Biochemist: The target is chromosome partitioning protein ParA: MTTTITFGIQKGGVGKTLTSGVTAYLLSEAGYKVLCVDMDSQGNLTQFISGIDDLSEFENETVLEAIKEQDARPYIKGISENLHLLPSDDYLATIGQFLYQEYDGNRSLALHHTLEPVHKFYDFIIIDTPPALSEQTINALSTSTHVVIMFETSKFCYSAVPRFIDTVLTTKERLNPDLEIAGILRTLADAKRVDSQAMIQLIENEYPNYVFDTVIHRRATTGRLPIYGLVNNSESNQAFSYHKSFVKELMDRVRSEKTNQ

The starting nanobody, numbered sequentially, is: EVQLVESGGGVVQPGGSLRLSCVASRITKLSDSMAWYRQTPGNQRDWLATIIYKSYIFYADSVKGRFTVSRDNAKNTVYLQMNSLRPEDTALYYCRDNLFMYWGQGTLVTVSS

Structure prediction before any mutation:
Amino acid sequence: MTTTITFGIQKGGVGKTLTSGVTAYLLSEAGYKVLCVDMDSQGNLTQFISGIDDLSEFENETVLEAIKEQDARPYIKGISENLHLLPSDDYLATIGQFLYQEYDGNRSLALHHTLEPVHKFYDFIIIDTPPALSEQTINALSTSTHVVIMFETSKFCYSAVPRFIDTVLTTKERLNPDLEIAGILRTLADAKRVDSQAMIQLIENEYPNYVFDTVIHRRATTGRLPIYGLVNNSESNQAFSYHKSFVKELMDRVRSEKTNQ
Amino acid sequence: EVQLVESGGGVVQPGGSLRLSCVASRITKLSDSMAWYRQTPGNQRDWLATIIYKSYIFYADSVKGRFTVSRDNAKNTVYLQMNSLRPEDTALYYCRDNLFMYWGQGTLVTVSS
């Protein structure tokens, strides 16, 4: 049974892409079959997972083409045995025009139909979305079993949470009844800052049943290297300690067979 | 630098079989993500199959059940076994490294009575 997880929020930042990419990597290293889907035209997940900085190398062979053809199979790149990628580049920014003007069918389900031919080959599909509410975000939610709502410990990020939850619930109601919120993940926390700690507690008080116990704290070096550079740099191990805890907690929430519908 | 060389093309009658081979140059090994494409004159290349490592194999609907992709890492070779060939399978067949995006030169397959 494939678990499809969207990482999303309306506010920008590198924490979402790092977390989604490290999650995919850790799951693949645990032996799960993982497909990363980059739905952000900036292509940060693509660069992170592939180690290829020049996105023009993927031109005409991205998730955009897969969606236009309604078939992901030609466009999946094998990064390692169990870690695969459906890449993105800046041309994905034009997808709204295609969906509005040329797509025949429900445009919110375009990604869902694109992934259908490959769905059964993967244990996990990890989808990274742009920081704005967009057709990419709705398409990701419409094909997902779960969403992880990213919360960066800042004042502006807190105000985006209720708006994103409304989008998730509307998508669940209208397009994807099986969609569940896996939880709210607090990221980029600075354990020494009082205002960061206050925001950690505030979100926990407002959403007590949704917040992950794990908090991803800020580290100086983790956002600078592609995933394989981080792995090859001492295997360390400490760089991923918060993410390892998060992935364990995530697995308990998304693979529990005791959870009611 | 990296060269992919296809072989095994030729002329075959409808219903026949061919096995194509693709070998990387002797100074590199095949990537874990390899694919086969074909092209008829005046058209874009059509994707046929992808093999990732040994365990992930995808086929285009037009060839599923008739074509089989495989690889032999010891020989640095990927294969395309083509069965039940039809005249519309006549094309120039290309092997491709789908991770580093190199093309081979192609091998011609002609299916005619």

All structures and outcomes here are computed predictions, untested by experiment.

What does editing the binder's lysine 54 to serine do?

Structural biologist: It is predicted to diminish binding, so the starting design remains our reference, the best so far. Neither CDR2 residue holds a steady target contact. Binder Ser33 loses its hydrogen bond to target Gly78's backbone, for no evident reason.

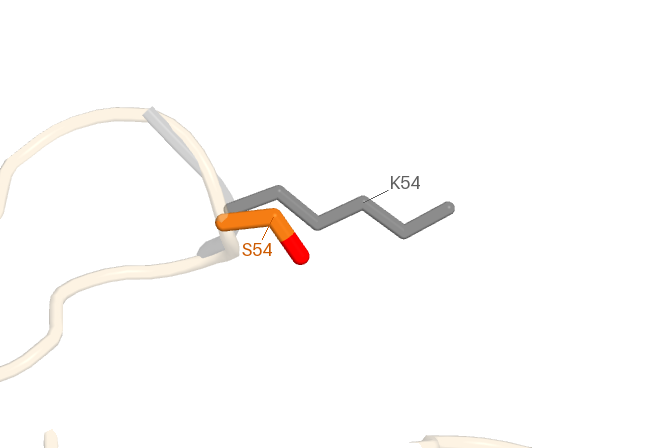
Lysine 54 to serine, with no target residue nearby; close-ups show old side chains gray, new ones orange and target residues blue. These views use one predicted model apiece and draw its polar contacts as dashes; the text follows the consensus of the predictions, so the two can differ.

Biochemist: What about isoleucine 52 to glutamine, tyrosine 56 to tryptophan and phenylalanine 58 to tryptophan?

Structural biologist: Together they underperform badly in silico. The original CDR2 residues cover target Gly78, His84, Ile76 and Phe121, whereas the variant cannot be placed reliably. Added bulk or polarity may spoil the fit.

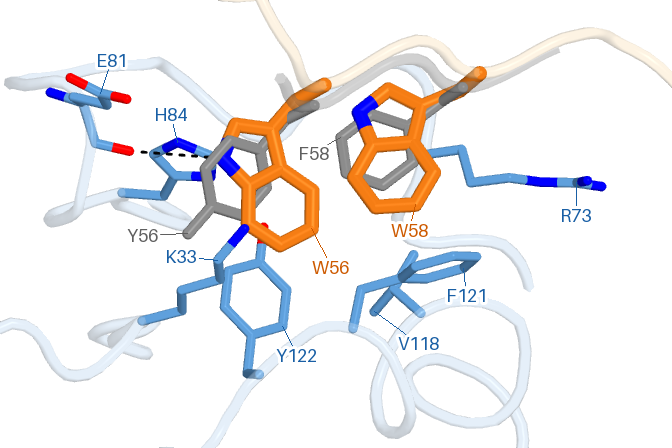
Tyrosine 56 and phenylalanine 58 to tryptophan, near target Lys33, His84 and Phe121.

Biochemist: And tyrosine 56 to isoleucine?

Structural biologist: That is predicted to boost binding and becomes the reference. Isoleucine still rests against target Lys33 and His84 but gives up a hydrogen bond to Asn82, suggesting that compact hydrophobic packing matters more here.

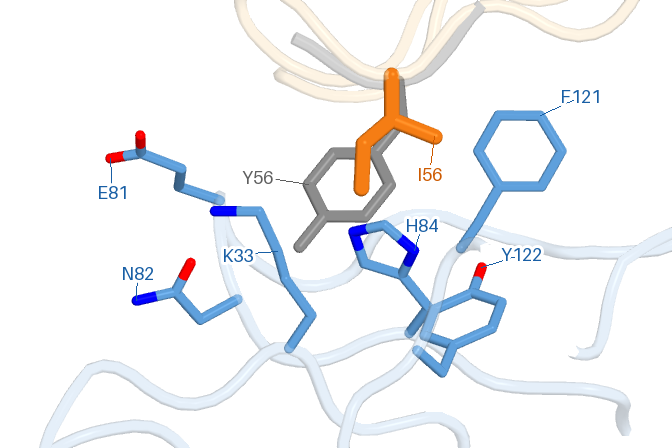
Tyrosine 56 to isoleucine, near target Lys33, Asn82 and His84.

Biochemist: How does phenylalanine 58 to lysine fare?

Structural biologist: It comes out far behind in the prediction. The ring nestles among target Arg73, Ile76, Val118, Phe121 and Tyr122; with lysine, no dependable binding arrangement emerges. A positive charge probably suits neither that greasy patch nor the arginine.

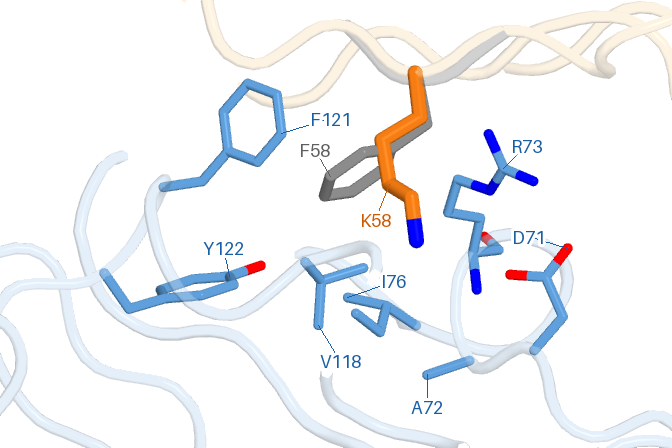
Phenylalanine 58 to lysine, overlaid on the earlier pose, near target Arg73, Ile76 and Phe121.

Biochemist: Lysine 29 to proline with tyrosine 53 to glycine?

Structural biologist: This pair is predicted to bind more tightly, and both edits join the reference. Position 29 in CDR1 has no lasting contact either way. Glycine sheds most of tyrosine's packing against target Glu81, but binder Lys54 gains a backbone hydrogen bond there, and binder Asp32 settles against target Ser80, near Glu81's like charge. The loops may sit closer, though neither edit can be credited alone.

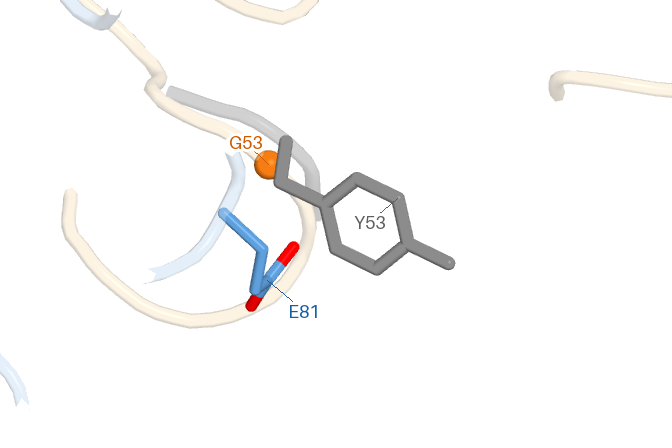
Tyrosine 53 to glycine, beside target Glu81.

Biochemist: What happens with threonine 50 to tyrosine?

Structural biologist: It underperforms in silico. Threonine only grazes target Arg73, while tyrosine reaches Pro74 and Ile76, hydrogen bonding to the latter's backbone. However, binder Ser33 and Ile52 stop packing against target Gly78, so the ring may wedge its neighbors away.

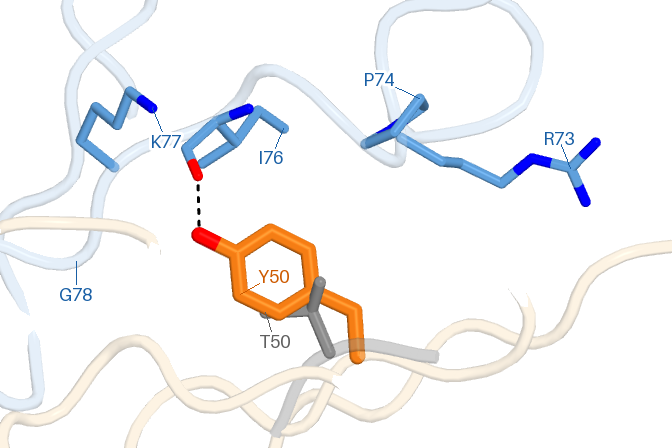
Threonine 50 to tyrosine, near target Pro74, Ile76 and Gly78.

Biochemist: And serine 55 to lysine plus isoleucine 57 to arginine?

Structural biologist: The variant is predicted to bind far more weakly. Serine's hydrogen bonds to target Lys33 and Glu81 vanish, as does isoleucine's light touch on Phe121, and neither replacement finds a steady partner. Repulsion from target Lys33 may contribute.

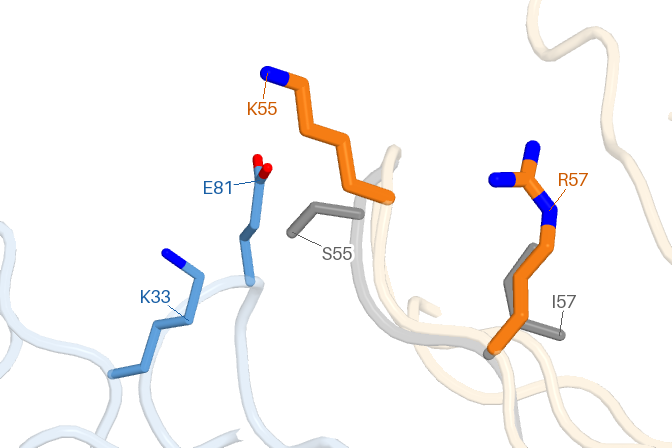
Serine 55 to lysine and isoleucine 57 to arginine, near target Lys33 and Glu81.

Biochemist: Serine 55 to phenylalanine?

Structural biologist: That is predicted to be deleterious. The ring merely brushes target Glu81 and cannot replace serine's hydrogen bonds, suggesting that this spot needs a polar partner.

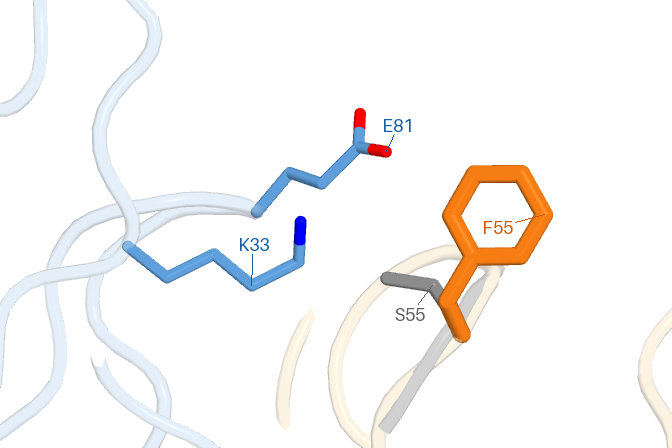
Serine 55 to phenylalanine, near target Lys33 and Glu81.

Biochemist: What of the round pairing lysine 54 to threonine with asparagine 98 to tryptophan?

Structural biologist: It falls far behind the reference in the prediction. Threonine keeps the backbone hydrogen bond to target Glu81 and adds another bond. In CDR3, tryptophan trades a backbone hydrogen bond to target Lys77 for packing against Glu61 and Lys77. That trade may be costly, but the edits aren't separated.

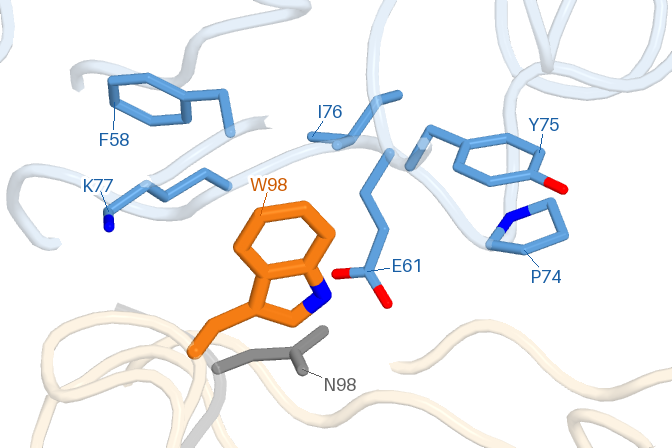
Asparagine 98 to tryptophan, near target Glu61 and Lys77.

Biochemist: And aspartate 32 to proline?

Structural biologist: It is predicted to be neutral, so the reference stands. This CDR1 proline retains contact with target Ser80, adds Ile79 and removes a negative charge near Glu81. The contacts don't explain why no benefit follows.

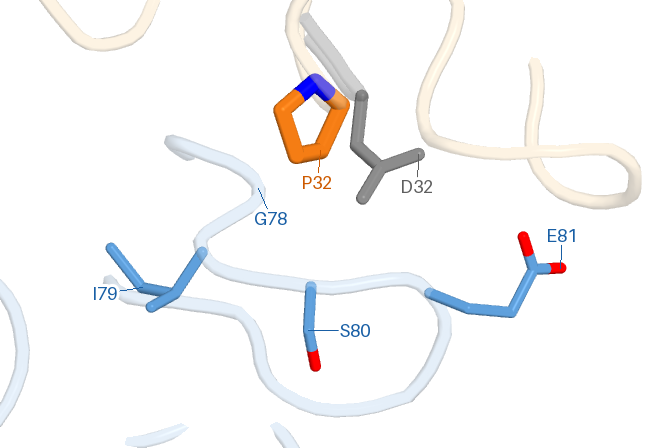
Aspartate 32 to proline, near target Ile79, Ser80 and Glu81.

Biochemist: How about glycine 53 to aspartate?

Structural biologist: Binding is predicted to diminish. Where glycine hardly meets target Glu81, aspartate presses a like charge against it, and binder Lys54 and Ser55 lose their hydrogen bonds to that glutamate. Crowding and repulsion are both plausible.

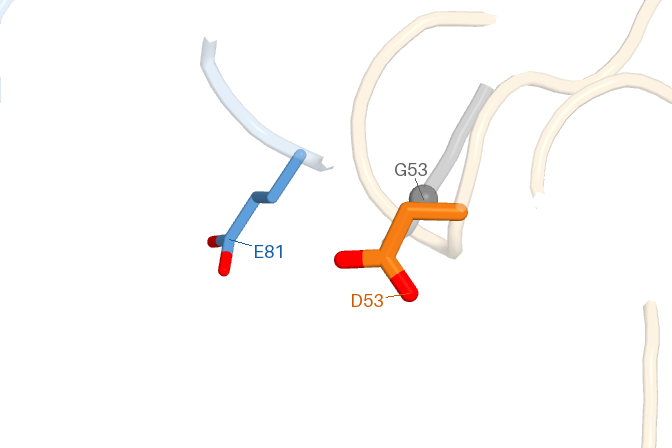
Glycine 53 to aspartate, beside target Glu81.

Biochemist: Serine 55 to histidine?

Structural biologist: This edit underperforms in silico. Although polar, histidine loses serine's bonds to target Lys33 and Glu81 and only skims the latter. Polarity alone seems insufficient; size probably matters too.

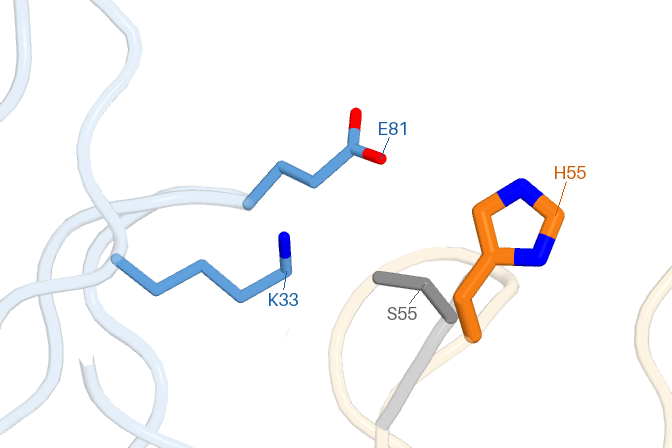
Serine 55 to histidine, near target Lys33 and Glu81.

Biochemist: What about threonine 50 to isoleucine, glycine 53 to phenylalanine and phenylalanine 58 to methionine?

Structural biologist: The combination is predicted to be strongly deleterious. Isoleucine makes only glancing contacts, the new phenylalanine lies along target Gly78 through Glu81, and methionine keeps the old ring's partners. Binder Asp32 and Ser33 lose their packing, so CDR1 may be displaced, though no single edit can be blamed.

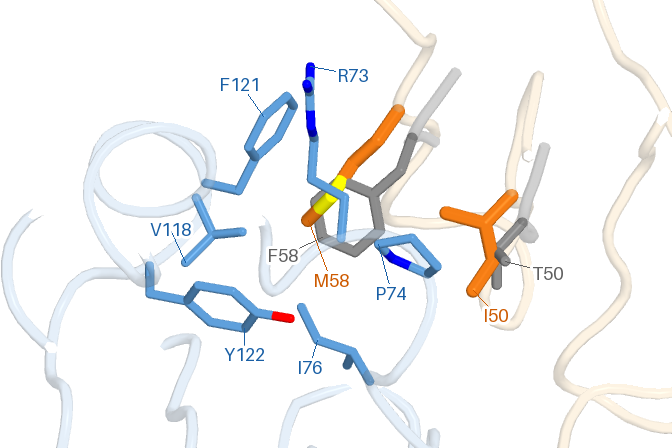
Phenylalanine 58 to methionine and threonine 50 to isoleucine, near target Arg73, Ile76 and Phe121.

Biochemist: And aspartate 32 to glutamine, glycine 53 to threonine and asparagine 98 to aspartate?

Structural biologist: In the prediction, they come out far behind. Glutamine adds contact with target Ile79, and aspartate preserves the backbone bond to target Lys77. Threonine leans on target Glu81, which loses its bond to binder Lys54. Crowding at 53 or the new charge at 98 could be responsible.

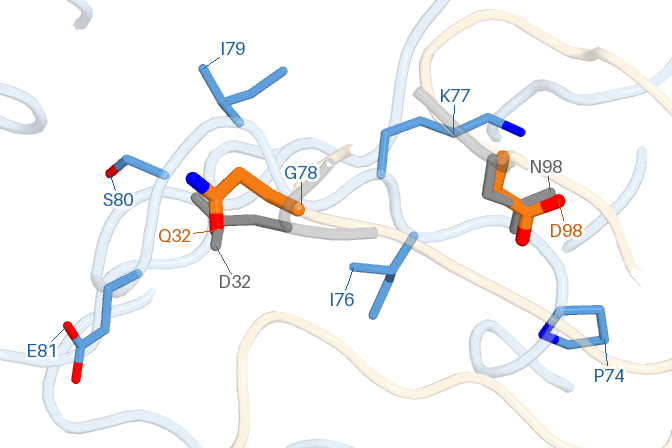
Aspartate 32 to glutamine and asparagine 98 to aspartate, near target Lys77, Ile79 and Ser80.

Biochemist: What about aspartate 32 to proline, serine 55 to aspartate and asparagine 98 to glutamine?

Structural biologist: This set outperforms in silico and becomes the reference. Aspartate turns serine's hydrogen bond to target Lys33 into a salt bridge, although it sits near Glu81, which loses its bond to binder Lys54. Glutamine keeps the backbone bond to target Lys77 and adds a hydrogen bond to Pro74's backbone. Proline again meets target Ile79 and Ser80. Since proline alone is neutral, the gain probably involves one or both of the other edits.

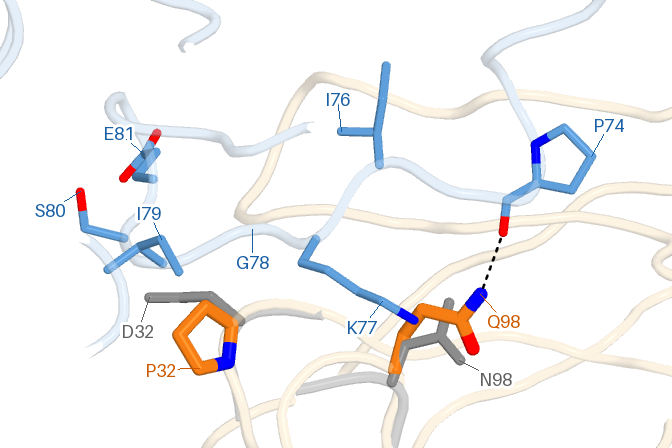
Aspartate 32 to proline and asparagine 98 to glutamine, near target Pro74, Lys77 and Ile79.

Biochemist: Which design is best overall?

Structural biologist: That reference, predicted to bind far more tightly than the start. It carries Pro29, Pro32, Gly53, Asp55, Ile56 and Gln98: EVQLVESGGGVVQPGGSLRLSCVASRITPLSPSMAWYRQTPGNQRDWLATIIGKDIIFYADSVKGRFTVSRDNAKNTVYLQMNSLRPEDTALYYCRDQLFMYWGQGTLVTVSS

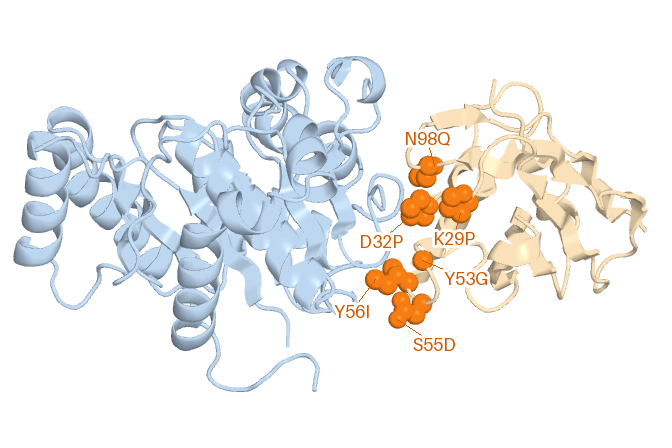
The final complex, with the target pale blue, the binder pale orange and changed side chains as orange spheres.

Biochemist: So what does this target want from a binder?

Structural biologist: The predictions favor a hydrophobic CDR2 core: binder Phe58 against target Ile76, Val118, Phe121 and Tyr122, and isoleucines at 52 and 56 against target His84. Around it, unedited binder Trp47 and Asp61 engage target Arg73, binder Ser33 bonds to target Gly78, and binder Arg96 pairs with target Glu61.

They also favor glycine at binder position 53, a short hydrogen-bonding or acidic residue at 55 facing target Lys33, and possibly glutamine at 98. They disfavor lysine at 58, serine at 54, aspartate at 53, and bulky residues at 50 or 55. Extra contacts seem of little use when they unseat neighboring ones.